# Nanobody design against a bacterial PemK-like protein

This site on a bacterial PemK-like protein poses a problem of mixed chemistry. A helical face and a neighboring strand place nonpolar side chains among acidic and basic ones, so a binder has to cover the former without leaving buried polar groups unpaired.

Target sequence: MTISQSQRRPALVIATLEGDDVILCQITSKTIKDNYSISIDDRDFETGSLKQPSNIRPNRLFTADSHIILYRIGNLTKIKINAIIGKVIEIIRK

Starting nanobody (VHH): QVQLQESGGGLVQAGGSLRLSCAASGNTFSDDSVGWYRQAPGKEREFVAAIYSGGSTDYADSVKGRFTISRDNAKNTVYLQMNSLKPEDTAVYYCASLYYNYWGQGTQVTVSS

In silico complex, binder last:
């Protein structure tokens, strides 16, 4: 699972699908006041980094063609990825 | 908000056991994912174990089979059971909220040879 730049916005690739599609999760540096947001900072990266601490929004998923991805910013740690996936599953099961 | 407090550290002989606790106050722990990390003098903080909101767990290779992470939602507490302790396990142990990146103050574990 990687953070990639898409349309001049970072997004988390949480899944790759058949036919070059990906499922993406929104990332923002803006303060988010909801119960879904998950914090990320430089300590959460295996490789790469962000310019500033940011929030992953597991409630803001979308599917897109992988060709919209401009480049990879980095990779999150396995531990942070698993925490994020757990939150997505929790939201979906509601 | 979650405030985290570690406890249960101390001095123990090699081969011994300790159980660390990470108690949360404020919001509940039951929907968070929690990690244990450790930092020995002169070394970088390293991952030890995690328990995720769905109940699955991960362990660092160096502690697999010796350490067990668990959660008691009624007590809003996560535990790290440490068995077969080695001098290499000597460190300050921290718990962390993986959703909010809050960290506790740490508890010292010292394993004498």
């Amino acid at each position: 699972m990687t953070i990639s730049q898409s349309q001049r916005r970072p997004a988390l690739v949480i899944a790759t699908l058949e036919g070059d599609d990906v499922i993406l999760c929104q990332i923002t540096s803006k303060t988010i006041k909801d119960n879904y947001s998950i914090s990320i900072d430089d300590r959460d990266f295996e490789t790469g980094s962000l310019k500033q601490p940011s929030n992953i929004r597991p409630n803001r998923l979308f599917t897109a063609d992988s060709h919209i991805i401009l480049y990879r910013i980095g990779n999150l740690t396995k531990i942070k990825i698993n925490a994020i996936i757990g939150k997505v599953i929790e939201i979906i099961r509601k | 908000q979650v405030q985290l407090q570690e406890s249960g550290g101390g001095l123990v002989q090699a081969g011994g056991s300790l159980r660390l606790s990470c108690a949360a106050s404020g919001n509940t722990f039951s929907d968070d994912s929690v990690g244990w990390y450790r930092q020995a003098p002169g070394k970088e903080r390293e991952f030890v174990a995690a328990i995720y909101s769905g109940g699955s767990t991960d362990y660092a290779d160096s502690v697999k089979g010796r350490f067990t992470i668990s959660r008691d939602n009624a007590k809003n507490t996560v535990y790290l059971q440490m068995n077969s302790l080695k001098p290499e396990d000597t460190a300050v142990y921290y718990c962390a909220s993986l959703y909010y990146n809050y960290w506790g103050q740490g508890t010292q574990v010292t394993v004498s040879s």

All structures were modelled, and each verdict on binding came from computation rather than experiment. Numbering is sequential along each chain and follows no antibody scheme. Each step mutated the parent, meaning the best design up to that point.

## Step 1: D31Q

D31Q produced essentially unaltered predicted binding. In CDR1, D31 had sat near the target's E90, another negative charge, while neutral Q31 only grazed it. Any repulsion relieved was apparently minor, and the parent was kept.

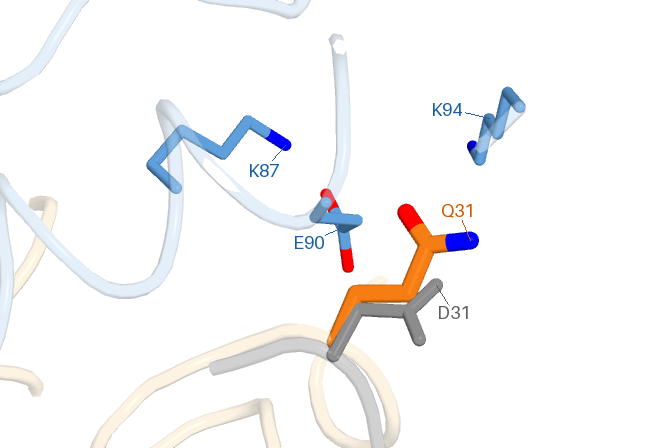
D31Q near target K87, E90 and K94, with the old side chain gray, the new one orange and target residues blue. The close-ups each come from a single predicted structure, whose polar contacts are dashed; some don't hold up in repeat predictions, and the text doesn't count them.

## Step 2: Y52V, D58N and Y99H

The variant with Y52V, D58N and Y99H behaved as a severely compromised binder in the prediction. In the parent's CDR2, Y52 lay against target N82 and A83, and D58 touched I79 and hydrogen-bonded to N82. In CDR3, Y99 covered target I38, A83 and K87. The discarded variant could not be placed reliably, and no single mutation could be blamed.

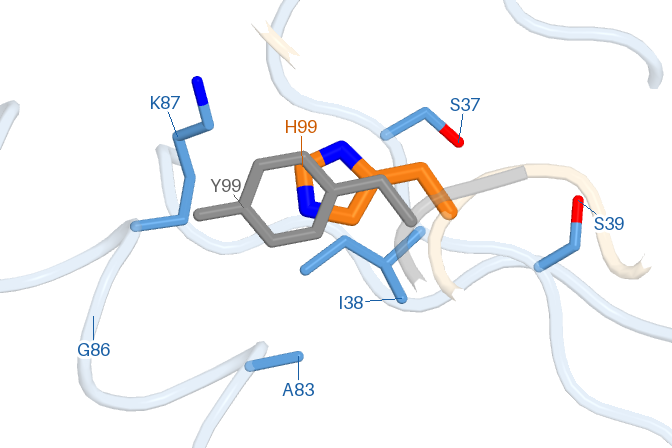
Y99H among target I38, S39, A83 and K87.

## Step 3: Y99I

Given Y99I, predicted binding stayed level. Isoleucine kept tyrosine's contacts with target I38 and A83 and its main-chain hydrogen bond to S39, but lost K87. Binder N101 gained contact with target S39. The aromatic ring seemed dispensable, though the parent remained.

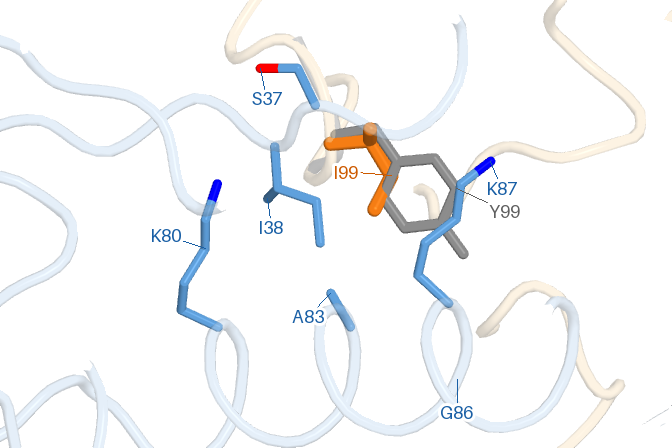
Y99I beside target I38, A83 and K87.

## Step 4: Y99E

Y99E was likely neutral for binding, according to the model. Glutamate retained target I38 and the backbone bond to S39, gave up A83, and formed a salt bridge with K87. Binder S53 gained contact with target G86, while binder D58 lost I79. The charge pair may have offset the lost packing, and the parent was unchanged.

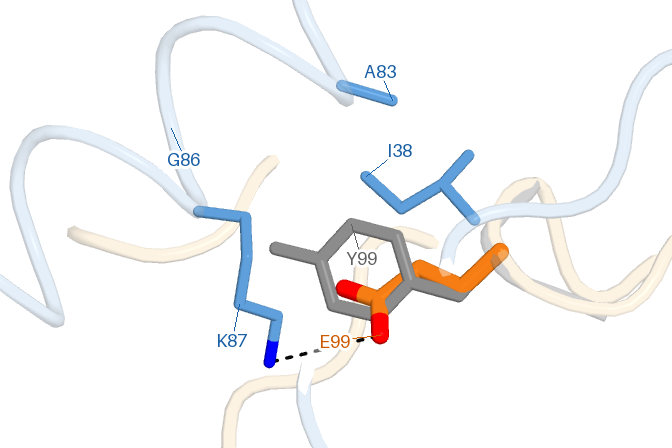
Y99E with target I38, A83, G86 and K87.

## Step 5: S33A, S53V and Y100S

Scoring S33A, S53V and Y100S together suggested far poorer binding. Binder S33 had rested on target A83, while S53 only skimmed G86 and K87, and Y100 skimmed S37 and S39. Such modest contacts did not explain why the variant had no dependable pose. It was dropped.

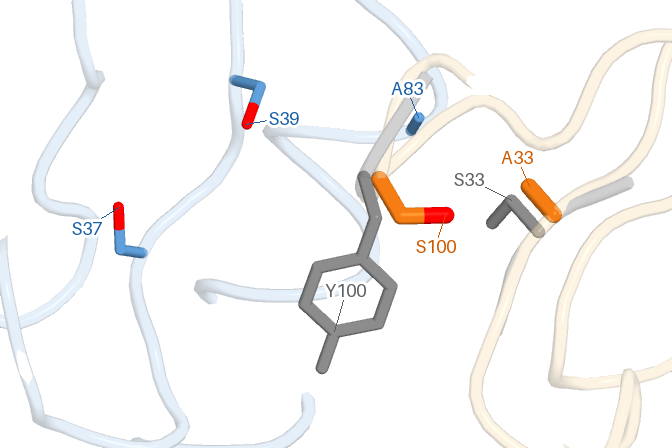
Y100S and S33A near target S37, S39 and A83.

## Step 6: N101Y

The predicted effect of N101Y was strongly unfavorable. In CDR3, N101 had hydrogen-bonded to target D41, D44 and K80, a cluster well suited to an amide that both donates and accepts. No credible complex emerged with tyrosine, whose ring probably could not fit that arrangement. Asparagine stayed.

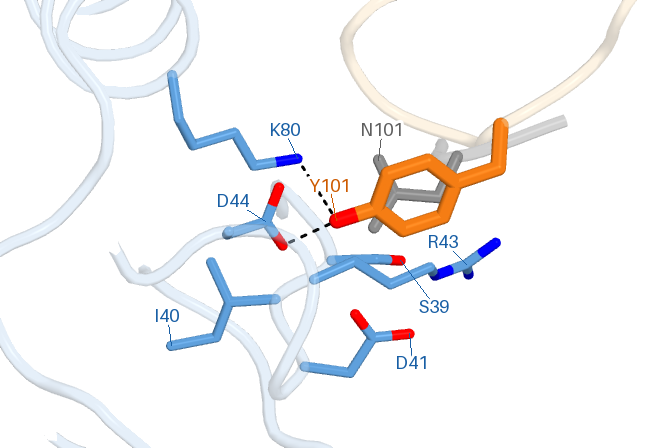
N101Y at target D41, D44 and K80.

## Step 7: G54Q, D58E and Y99L

G54Q, D58E and Y99L together produced tighter predicted binding. In CDR2, Q54 reached target G86, where glycine had made no lasting contact. E58 kept the hydrogen bond to target N82 and traded contact with I79 for a salt bridge to K78, plausibly through its longer reach. L99 preserved tyrosine's contacts, while binder S33 lost target A83. The credit could not be divided, and all three mutations entered the new parent.

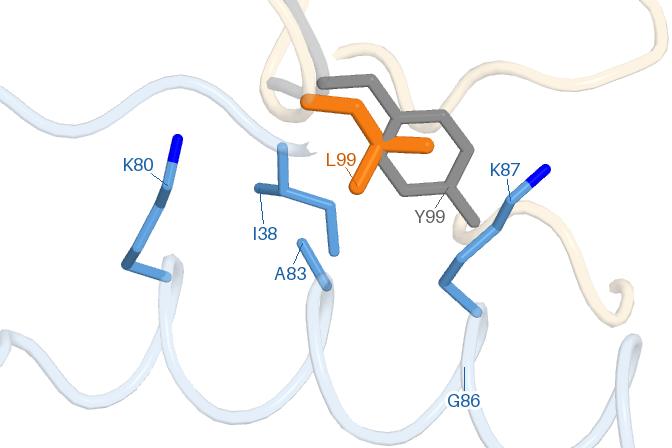
Y99L against target I38, A83 and K87.

## Step 8: Y52E

Variant Y52E was modelled as a much weaker binder. Tyrosine had covered target N82 and A83, and with glutamate the pose became uncertain. Replacing a broad ring with a carboxylate probably cost packing and put charge against a small nonpolar residue. Y52 was retained.

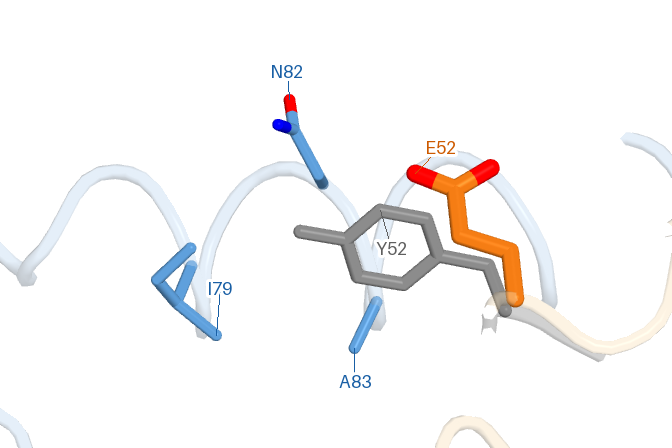
Y52E beside target I79, N82 and A83.

## Step 9: N101H

With N101H, predicted binding dropped. Histidine still hydrogen-bonded to target D44 and K80 and touched R43, but lost the bond to D41 and contact with S39. Binder L99 also lost its backbone bond to S39. New contacts from binder S33, Y52 and S53 to the target helix apparently did not compensate, so the parent stood.

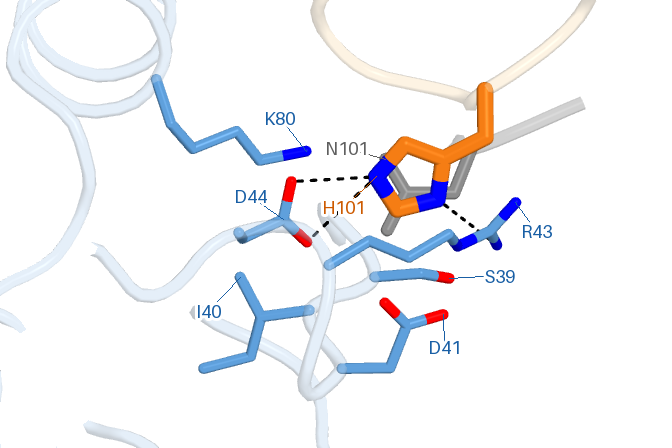
N101H among target S39, D41, R43, D44 and K80.

## Step 10: N101Q

N101Q was predicted to be highly detrimental relative to the parent. Glutamine offers the same amide that had linked N101 to target D41, D44 and K80, yet it yielded no trustworthy pose and was rejected. One extra methylene was enough, suggesting that the amide's exact placement mattered.

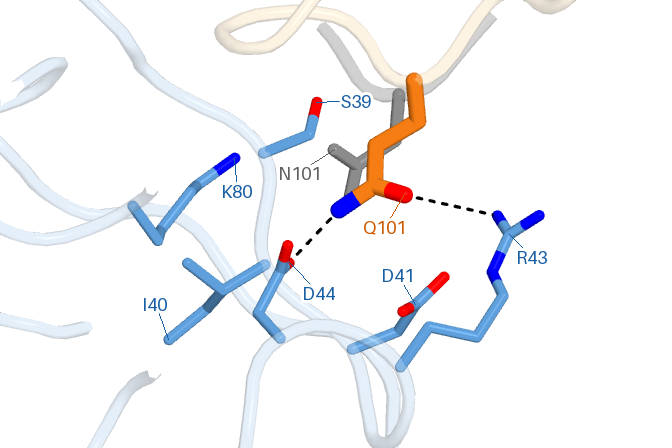
N101Q facing target D41, D44 and K80.

## Step 11: S53T, E58K and L98W

Scoring S53T, E58K and L98W pointed to much poorer binding. Binder S53 had made only glancing contacts, but E58 had paired with target K78, and L98 in CDR3 had nestled against I79 with a backbone hydrogen bond to K80. The variant had no reliable placement and was set aside. Lysine facing lysine and an oversized tryptophan were both plausible causes.

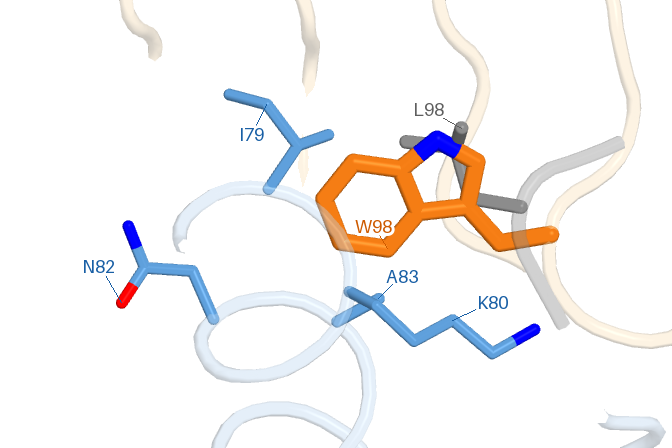
L98W, laid onto the earlier design's pose, with target I79, K80, N82 and A83.

## Step 12: L98K

L98K was sharply unfavorable in the prediction. Leucine had given target I79 a nonpolar partner, whereas lysine would bring positive charge close to target K78 and K80. That mismatch may explain why no convincing complex formed in the model. L98 stayed.

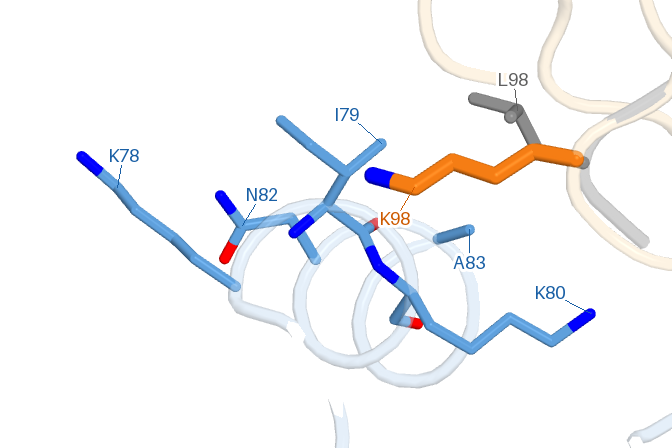
L98K, laid onto the earlier design's pose, near target K78, I79 and K80.

## Step 13: S53V

S53V produced tighter modelled binding. Serine had just brushed target G86, K87 and E90, while valine sat firmly against them. Its methyl groups probably suited the exposed helix surface at glycine and the aliphatic stems of the charged residues. This became the parent, and it suggested that the loss in step 5 had involved the accompanying mutations or the earlier background.

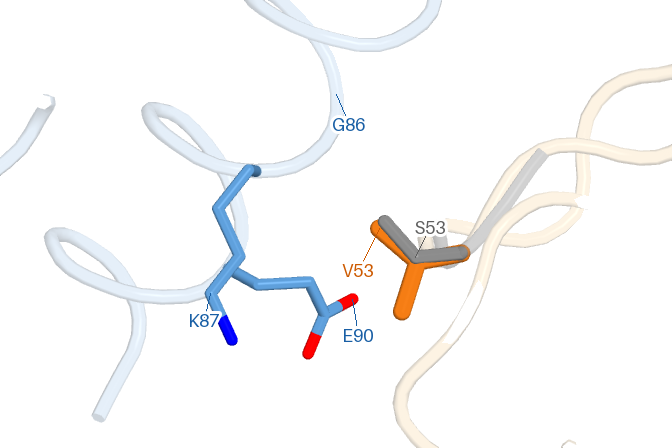
S53V against target G86, K87 and E90.

## Step 14: Y52W

Variant Y52W behaved as a weaker binder in the model. Tryptophan kept tyrosine's contacts with target N82 and A83 and added I79, but binder E58 lost its salt bridge to target K78. The larger ring may have disturbed its neighbor at a cost exceeding the added packing. The parent was kept.

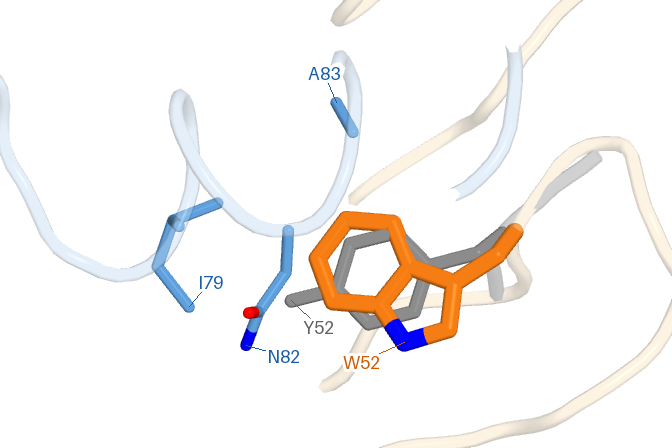
Y52W over target I79, N82 and A83.

## Step 15: S33M, L98H and N101T

Given S33M, L98H and N101T, predicted binding fell steeply. Binder S33 had hardly reached target A83, but L98 had covered I79 and N101 had bonded to D41, D44 and K80. The variant's pose was unresolved, and it was discarded. Positions 98 and 101 had each been sensitive alone, though their shares here were unknown.

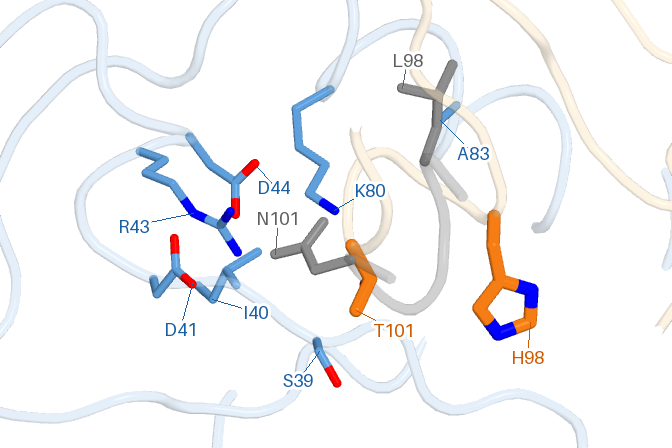
N101T and L98H near target D41, D44, K80 and A83.

## Step 16: V53T

V53T was computed to be detrimental to binding. Threonine hydrogen-bonded to the backbone of target G86 but lost valine's packing against G86, K87 and E90. Because the two side chains have similar shapes, the result suggested that a methyl served better here than a hydroxyl, which must shed water to bind. V53 remained.

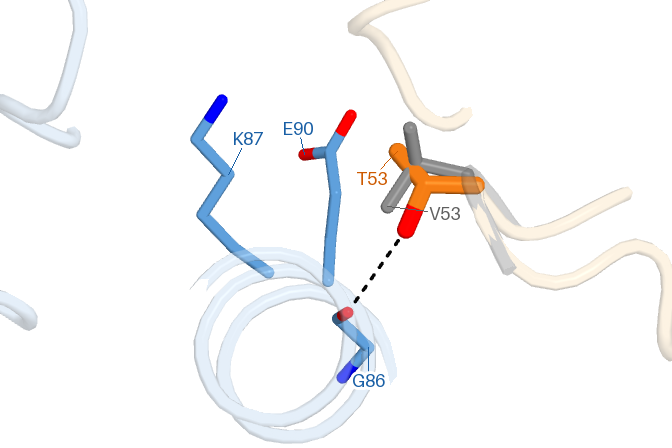
V53T beside target G86, K87 and E90.

## Step 17: N101W

Scoring N101W suggested far weaker binding. The bulky indole replaced the amide bonded to target D41, D44 and K80, and the model found no secure pose. As with the other replacements, the fit to this polar cluster was probably lost. Asparagine was kept.

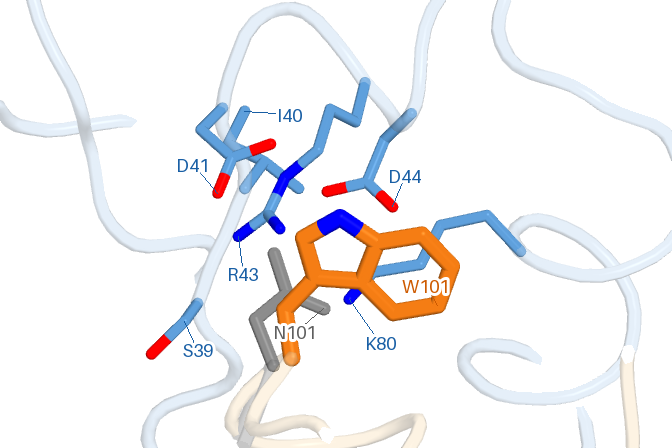
N101W, laid onto the earlier design's pose, at target D41, D44 and K80.

## Step 18: D31N

The predicted effect of D31N was favorable. Aspartate had lightly touched target K87, and asparagine lightly touched K87 and E90, while binder L99 lost contact with K87. These contacts did not explain the gain. Charge removal alone was a doubtful reason, since D31Q had been neutral in the starting design. The mutation was carried forward.

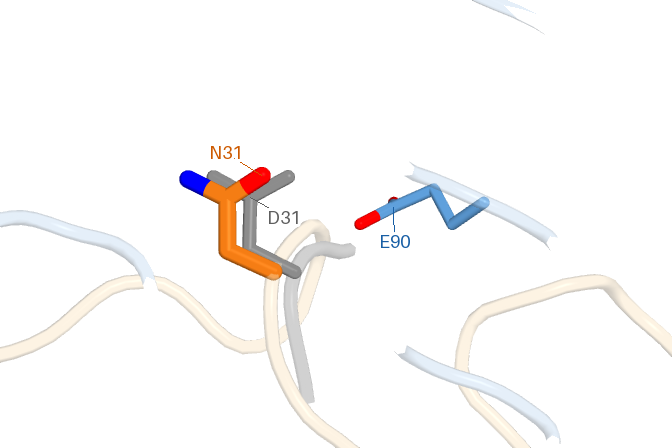
D31N near target E90.

## The best design

The best design combined D31N, S53V, G54Q, D58E and Y99L. It was predicted to bind far better than the starting nanobody, with a confidently modelled interface.

Final sequence: QVQLQESGGGLVQAGGSLRLSCAASGNTFSNDSVGWYRQAPGKEREFVAAIYVQGSTEYADSVKGRFTISRDNAKNTVYLQMNSLKPEDTAVYYCASLLYNYWGQGTQVTVSS

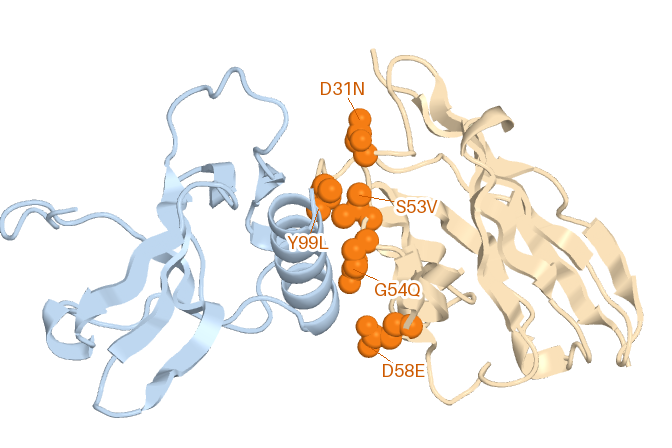
The final complex, with the target pale blue, the binder pale orange and side chains that differ from the start as orange spheres.

## What the target wants from a binder

The predictions favored asparagine at binder position 101, hydrogen-bonded to target D41, D44 and K80. Every replacement tried alone did worse, even glutamine. They also favored nonpolar cover for the helix, with binder L98 and framework F47 (never varied) on target I79, Y52 on N82 and A83, and V53 on K87 and E90.

Binder position 99 was more permissive. Tyrosine, isoleucine, glutamate and leucine all kept contact with target I38 and the backbone bond to S39. Binder E58 paired with target K78 and N82, and Q54 lay against G86 and I89, although neither mutation was tested alone. Asparagine was preferred to aspartate at binder position 31 for unclear reasons.

The predictions argued against changing N101, or placing lysine at binder position 98, glutamate or tryptophan at 52, or a hydroxyl side chain at 53. An added contact was no guarantee of improvement when it came at the cost of an existing one.